Target, a DUF371 domain-containing protein from Nitrososphaerota: MLTEEIQFCGHKNIRSLHTRTIEITKDPNLTLNGDCIIGVSATKSCSDLTSAMKNKIRRNRSIVEIDLIVEPFSIKIHGIGNDNLLLTHLHDIVLRKSNFICDRTLCLSCNVSAIQIPRKMIDLLKDPSKQGLLVIGVE

Starting nanobody binder, numbered sequentially along the chain: EVQLVESGGGLVQPGGSLTLSCAASGFIIGLFEVAWYRQAPGKKRELVAFISTKGTAQYMDSVKGRFTISRDNAKNSVYLQMNSLRAEDTAVYYCAADDERVELESWGQGTLVTVSS

A model of the two together, with the target as the first chain:
């Protein structure tokens, strides 16, 4: 299994209420309109993923396993890769329950969206000094 | 009511051209990311082209150089110009639009393109 780690920071405006997506972004700013965003100041975007990781995600039916870690809590998220995934966005990464592909889309058909992330984890992420970790794994 | 309607499909000879349009009602398509997909008989639906809200376009390798995606915000529409059409371009073409901020994802009903002698 190939893995890649992305660190991100909390933000006071994180609400994590989006019913269809989860997003992290390199942008340090977040308004209350960003219901999908769970992390800011991320260390990597879609474009920053290694070529090896992008190649594995760009395979039809590839299983993308994602560990979202906000110590002391963690959850596992599962999605599916696709050979049409662009993986070109300079700032953002989006996990989608749907099959819509844009330049921010990391994976499709995810089992978890922002609203389903345990509130105890989201409450920690409302502190700008809190860090979270996204661990992307693909066989 | 939020809707996307594709049009412009039809029968065309190899080497020919078609323009597909994707007209939005109930929302301002210029604020949305938009993609064209196609599905040939017996095949999985595949991405064809994508255009960002800022107008940056990206294409799958199979259509790069032959297809152009564009916006016309005055007509609340997105277009797919298809040139140098080949038999393997035969498919039902779908447009889809998404804006995560308002939790709106919309798909059109599809328009059939047949490339045949």

All structures and outcomes here are computed predictions, and none comes from a laboratory measurement.

## Mutant 1

Q: Is predicted binding worse or better with Glu33→Asp in the binder's CDR1?

A: Neither; it is about the same. Glu33 forms salt bridges with target Arg96 and Arg104 and rests against Phe100 and Cys102. Of these, the shorter aspartate keeps only the Arg104 bridge, so the others appear dispensable here. The starting design remains the best design so far.

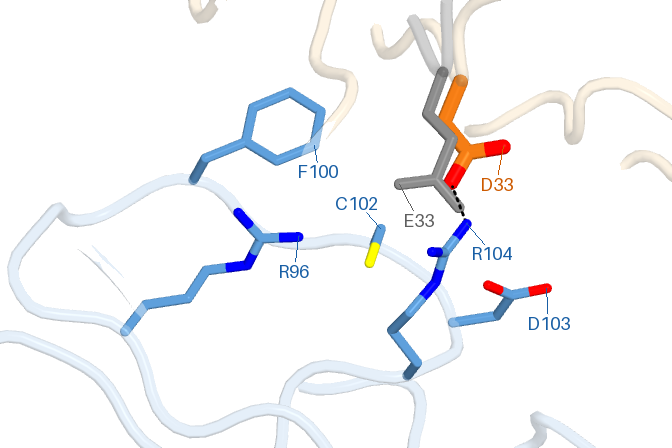
Glu33→Asp, with the old side chain in gray, the new one in orange, and target Arg96, Phe100, Cys102 and Arg104 in blue. The close-ups each come from a single predicted structure, whose polar contacts are dashed; the description keeps to bonds found in a majority of the models.

## Mutant 2

Q: What is the computed binding outcome of Ala97→Lys with Glu103→Gly, both in CDR3?

A: A large reduction. Binder Ala97 only grazes target Phe100, whereas binder Glu103 lies against target His18 and hydrogen-bonds to Thr19 and Arg20. The mutant cannot be placed reliably on the target. Lysine may crowd a small space, and glycine may cost contacts and loosen the loop, but their effects cannot be separated.

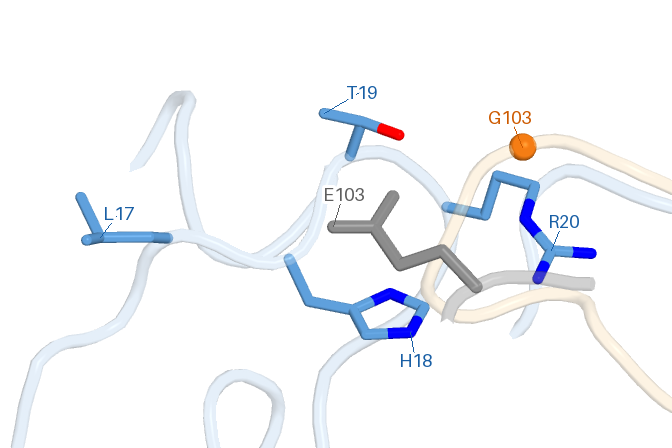
Glu103→Gly, overlaid on the earlier design's pose, beside target His18, Thr19 and Arg20.

## Mutant 3

Q: If you try Leu104→Tyr in CDR3, what outcome for binding do you anticipate?

A: A steep predicted decline. Binder Leu104 hardly reaches target Arg20, yet with tyrosine the complex has no dependable arrangement. The contacts do not explain this; perhaps leucine helps hold CDR3 in shape.

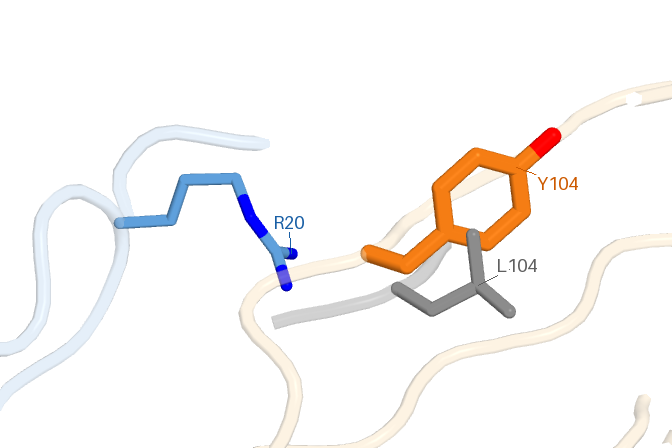
Leu104→Tyr near target Arg20.

## Mutant 4

Q: Does combining Ala35→Phe in CDR1 with Glu103→Met in CDR3 sacrifice predicted binding strength?

A: Yes, a great deal, and the binder's placement becomes uncertain. Binder Ala35 sits just within reach of target Phe100 and Ile101, where a ring may not fit. Methionine cannot reproduce the glutamate's side-chain hydrogen bonds to target Thr19. Either replacement could be responsible.

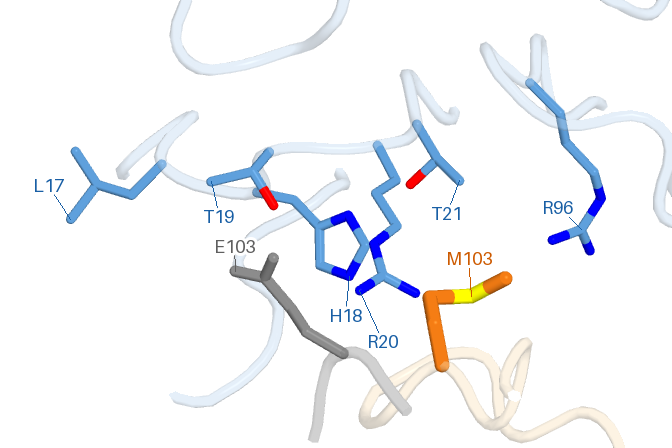
Glu103→Met with target His18, Thr19, Arg20 and Arg96.

## Mutant 5

Q: Is modelled binding worse or better with Gln58→Tyr in CDR2 and Glu103→Asn in CDR3?

A: Worse. Binder Gln58 touches target Leu86 and hydrogen-bonds to Thr88. Tyrosine bonds to target Asp103 instead, and binder Phe50 also loses touch with Leu86. The new asparagine still meets target His18, Thr19 and Arg20, but lacks the bond to the Thr19 backbone. Both patches give something up, so neither replacement can be singled out.

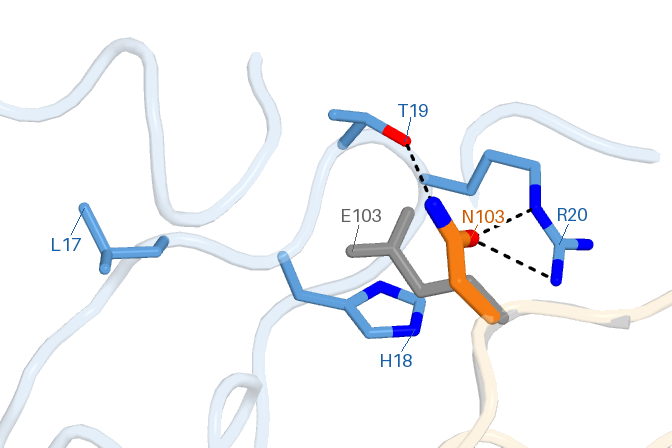
Glu103→Asn beside target His18, Thr19 and Arg20.

## Mutant 6

Q: What is the predicted binding outcome of Arg101→His in CDR3?

A: No meaningful shift. The arginine only brushes target Asn33, while histidine hydrogen-bonds to its backbone. Meanwhile, binder Glu100 loses contact with target Thr21. The gain and loss may cancel, or both may be minor. The replacement is not kept.

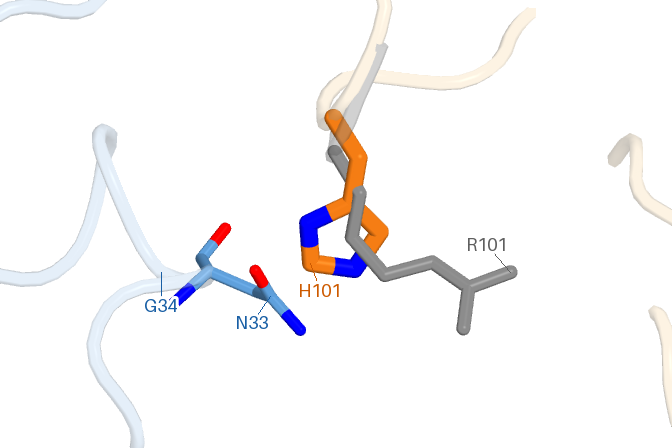
Arg101→His near target Asn33 and Gly34.

## Mutant 7

Q: What do you expect for binding if you try Glu100→Leu in CDR3?

A: A predicted improvement. Binder Glu100 forms salt bridges with target Arg96 and Arg104, but also lies against Thr21, Cys36 and Val94, close to the negative Glu23. Leucine keeps that packing and the backbone hydrogen bond to target His18.

Its position loses the salt bridges, and binder Glu33 lets go of target Arg96 and Phe100. Taking a charge out of a partly nonpolar site beside another acid probably outweighs these losses. Leu100 is carried forward in the best design so far.

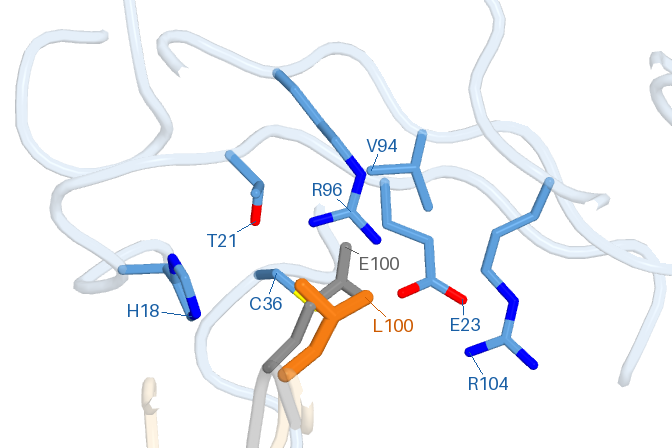
Glu100→Leu among target His18, Thr21, Glu23, Cys36 and Val94.

## Mutant 8

Q: Does Ser52→Thr in CDR2, together with Glu105→Tyr in CDR3, sacrifice computed binding strength?

A: Yes, severely, and no trustworthy complex emerges. Binder Ser52 makes only glancing contact with target Asp103, while binder Glu105 hydrogen-bonds to target Ser98 and leans on Phe100. A bulky ring could disrupt the glutamate's site, although the threonine may contribute too.

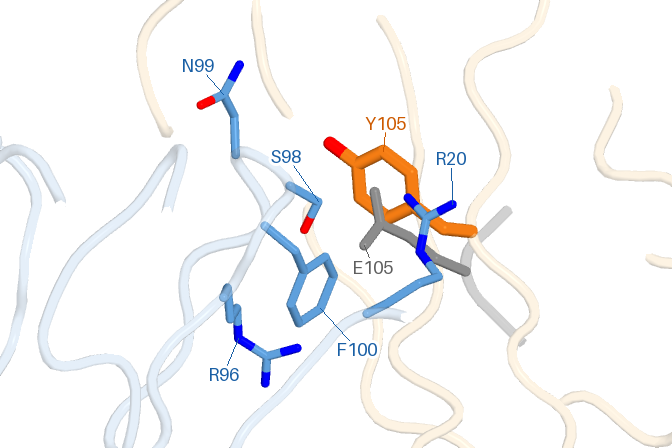
Glu105→Tyr with target Arg20, Ser98 and Phe100.

## Mutant 9

Q: Is binding expected to be worse or better with Phe50→Arg in CDR2 and Arg101→Leu in CDR3?

A: Far worse in the prediction, which leaves the binder's position unresolved. Binder Phe50 covers target Leu86, Cys102 and Asp103, whereas binder Arg101 is peripheral. Putting a charge on that partly hydrophobic surface is the likelier cause, but it is not tested alone.

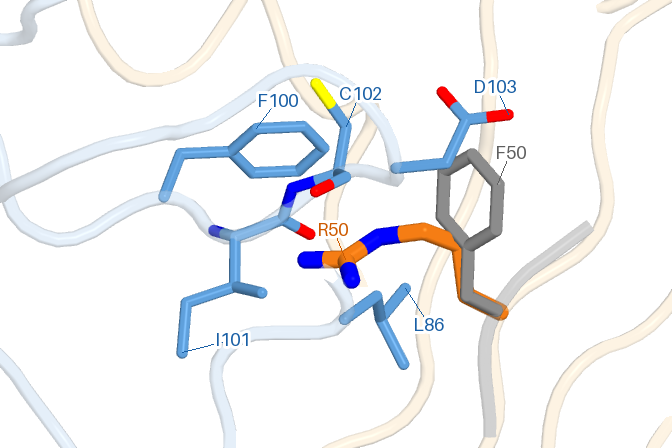
Phe50→Arg, overlaid on the earlier design's pose, with target Leu86, Cys102 and Asp103.

## Mutant 10

Q: What is the modelled binding outcome of Glu33→Asp now that the binder carries Leu100?

A: An improvement. Both acids form a salt bridge with target Arg104 and sit near the like-charged Asp103, but aspartate rests on target Phe100 in place of Cys102. In this background Glu33 has already lost its bridge to target Arg96, so shortening it may cost less than in Mutant 1. Asp33 joins Leu100 in the best design so far.

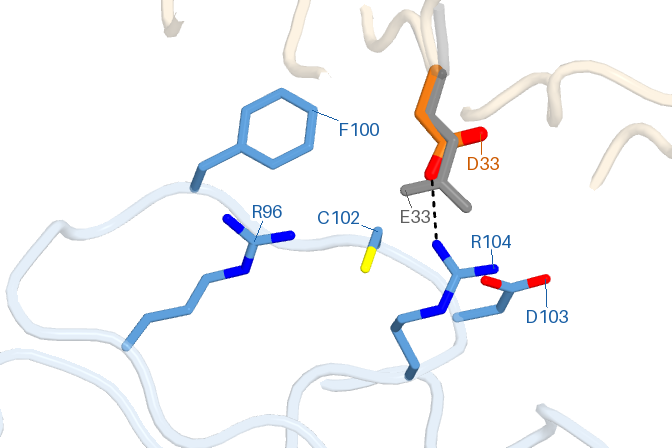
Glu33→Asp beside target Phe100, Cys102, Asp103 and Arg104.

## Mutant 11

Q: If you try Leu100→Tyr in the binder, what do you anticipate?

A: A large decline in predicted binding. Tyrosine keeps the backbone bond to target His18 and the contact with Cys36, but leaves Thr21 and Val94 for Glu23 and Arg104. Binder Glu105 also comes away from target Phe100. The ring seems too large for the spot that both leucine and glutamate occupy.

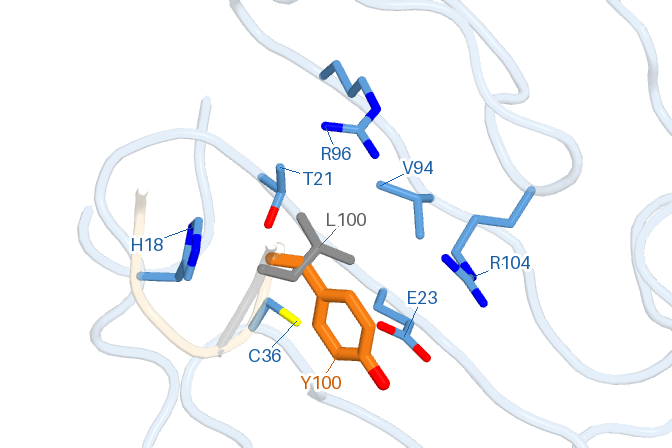
Leu100→Tyr among target Thr21, Glu23, Cys36, Val94 and Arg104.

## Mutant 12

Q: Does Glu105→His in CDR3 sacrifice predicted binding strength?

A: Yes. In the best design so far, Glu105 pairs with target Arg20, hydrogen-bonds to Ser98 and touches Phe100. Histidine holds no lasting contact, which suggests that the acid suits this site. Other contacts rearrange: binder Leu100 trades target Thr21 and Cys36 for Arg104, and binder Glu103 trades target His18 for Ser98.

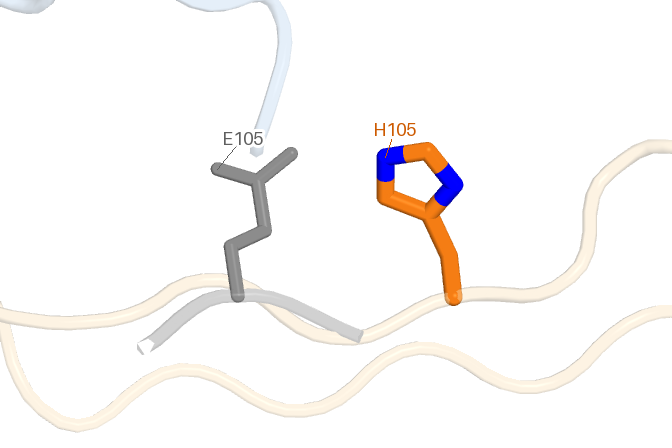
Glu105→His, with the previous binder overlaid on the new pose and no target residue near enough to draw.

## Mutant 13

Q: Is computed binding worse or better with Asp33→Ser in CDR1?

A: Worse. Serine loses the salt bridge to target Arg104 and scarcely reaches Phe100. It also removes the like charge near target Asp103, but that relief apparently does not compensate. Since both glutamate and aspartate reach Arg104, negative charge seems useful here.

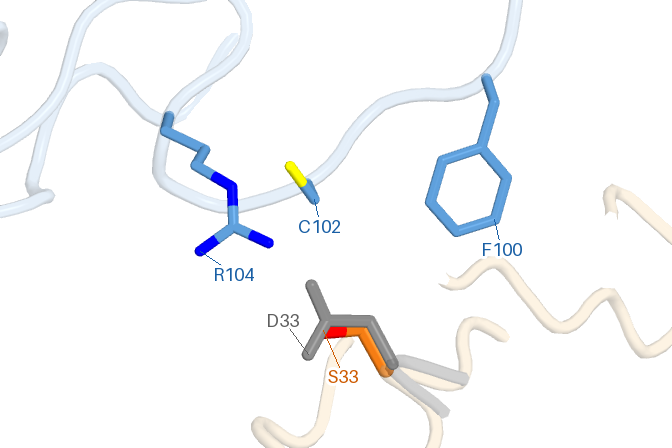
Asp33→Ser with target Phe100, Cys102 and Arg104.

## Mutant 14

Q: What is the predicted binding outcome of Phe50→Trp with Glu103→Thr in the binder?

A: A large reduction, with no reliable bound structure. Tryptophan may overfill the space by target Leu86 and Cys102, and threonine may be too short to keep the hydrogen bonds to target Thr19. Every mutant that alters binder Glu103 fares poorly, but each carries a second replacement.

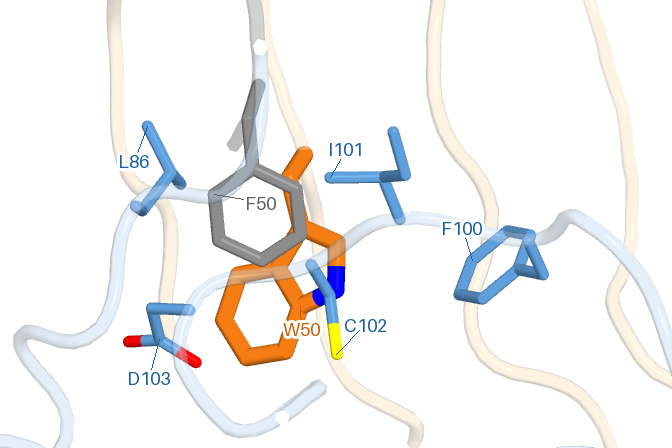
Phe50→Trp beside target Leu86, Cys102 and Asp103.

## Mutant 15

Q: What would you anticipate for binding with Leu104→Glu in CDR3?

A: A sharp computed decline. The glutamate finds no stable partner, although the leucine it replaces grazes target Arg20. Elsewhere, binder Leu100 loses its bond to target His18 and its contact with Thr21, and binder Gln58 no longer packs against target Thr88. As with tyrosine here, an indirect effect on loop shape is plausible.

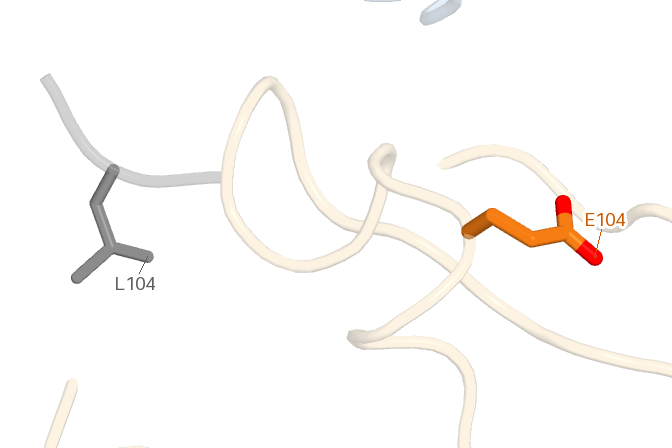
Leu104→Glu, with the previous binder overlaid on the new pose and no target residue within drawing range.

## Mutant 16

Q: Does pairing Ile28→Thr in CDR1 with Asp98→Asn in CDR3 sacrifice modelled binding strength?

A: No, predicted strength improves. Binder position 28 has no persistent target contact before or after. Binder Asp98 forms salt bridges with target Arg20 and Arg96; asparagine exchanges these for a hydrogen bond to Arg96 and stays against Phe100. The contacts do not explain the gain, and neither replacement can take sole credit. Both are kept.

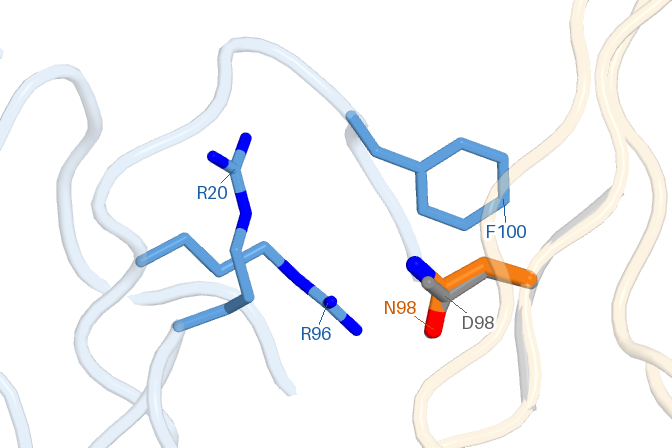
Asp98→Asn with target Arg20, Arg96 and Phe100.

## What the predictions favor

Mutant 16 is the best design overall. It carries Ile28→Thr, Glu33→Asp, Asp98→Asn and Glu100→Leu, has a confidently modelled interface, and ranks far above the start in predicted binding.

Its sequence: EVQLVESGGGLVQPGGSLTLSCAASGFTIGLFDVAWYRQAPGKKRELVAFISTKGTAQYMDSVKGRFTISRDNAKNSVYLQMNSLRAEDTAVYYCAANDLRVELESWGQGTLVTVSS

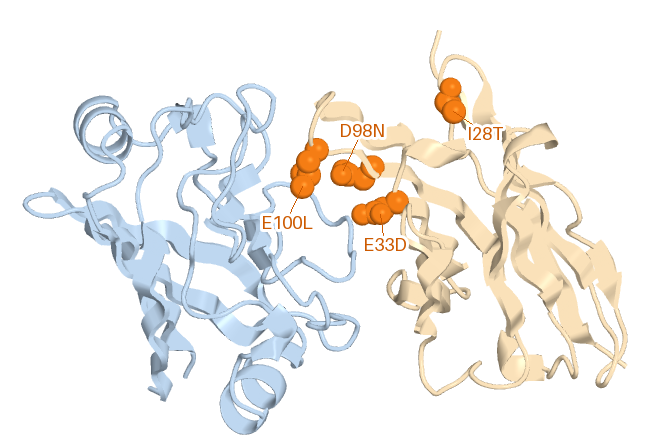
The final complex, with the target in pale blue, the binder in pale orange and side chains that differ from the start as orange spheres.

The predictions favor a medium-sized nonpolar side chain, leucine, at binder position 100, against target Thr21 and Cys36. Position 33 prefers an acid facing target Arg104, with aspartate ahead once Leu100 is present. Glutamate suits position 105, by target Ser98, and probably position 103, by target Thr19. A neutral amide serves at position 98, at least alongside binder Thr28.

The rest of the interface relies on packing and hydrogen bonds. Binder Leu47, Phe50, Gln58 and Met60 cover the target loop bearing Asn84, Leu86 and Thr88. Binder Ala96 and Trp107 meet target Phe100, and binder Tyr37 bonds to the backbone of target Ile101.

In the binder, the predictions disfavor tyrosine at 100, serine at 33, histidine at 105, and tyrosine or glutamate in place of Leu104, despite its slight contact. Larger residues at 35 and 97, and replacements of Phe50, Gln58 or Glu103, also look risky, though that evidence comes only from paired changes.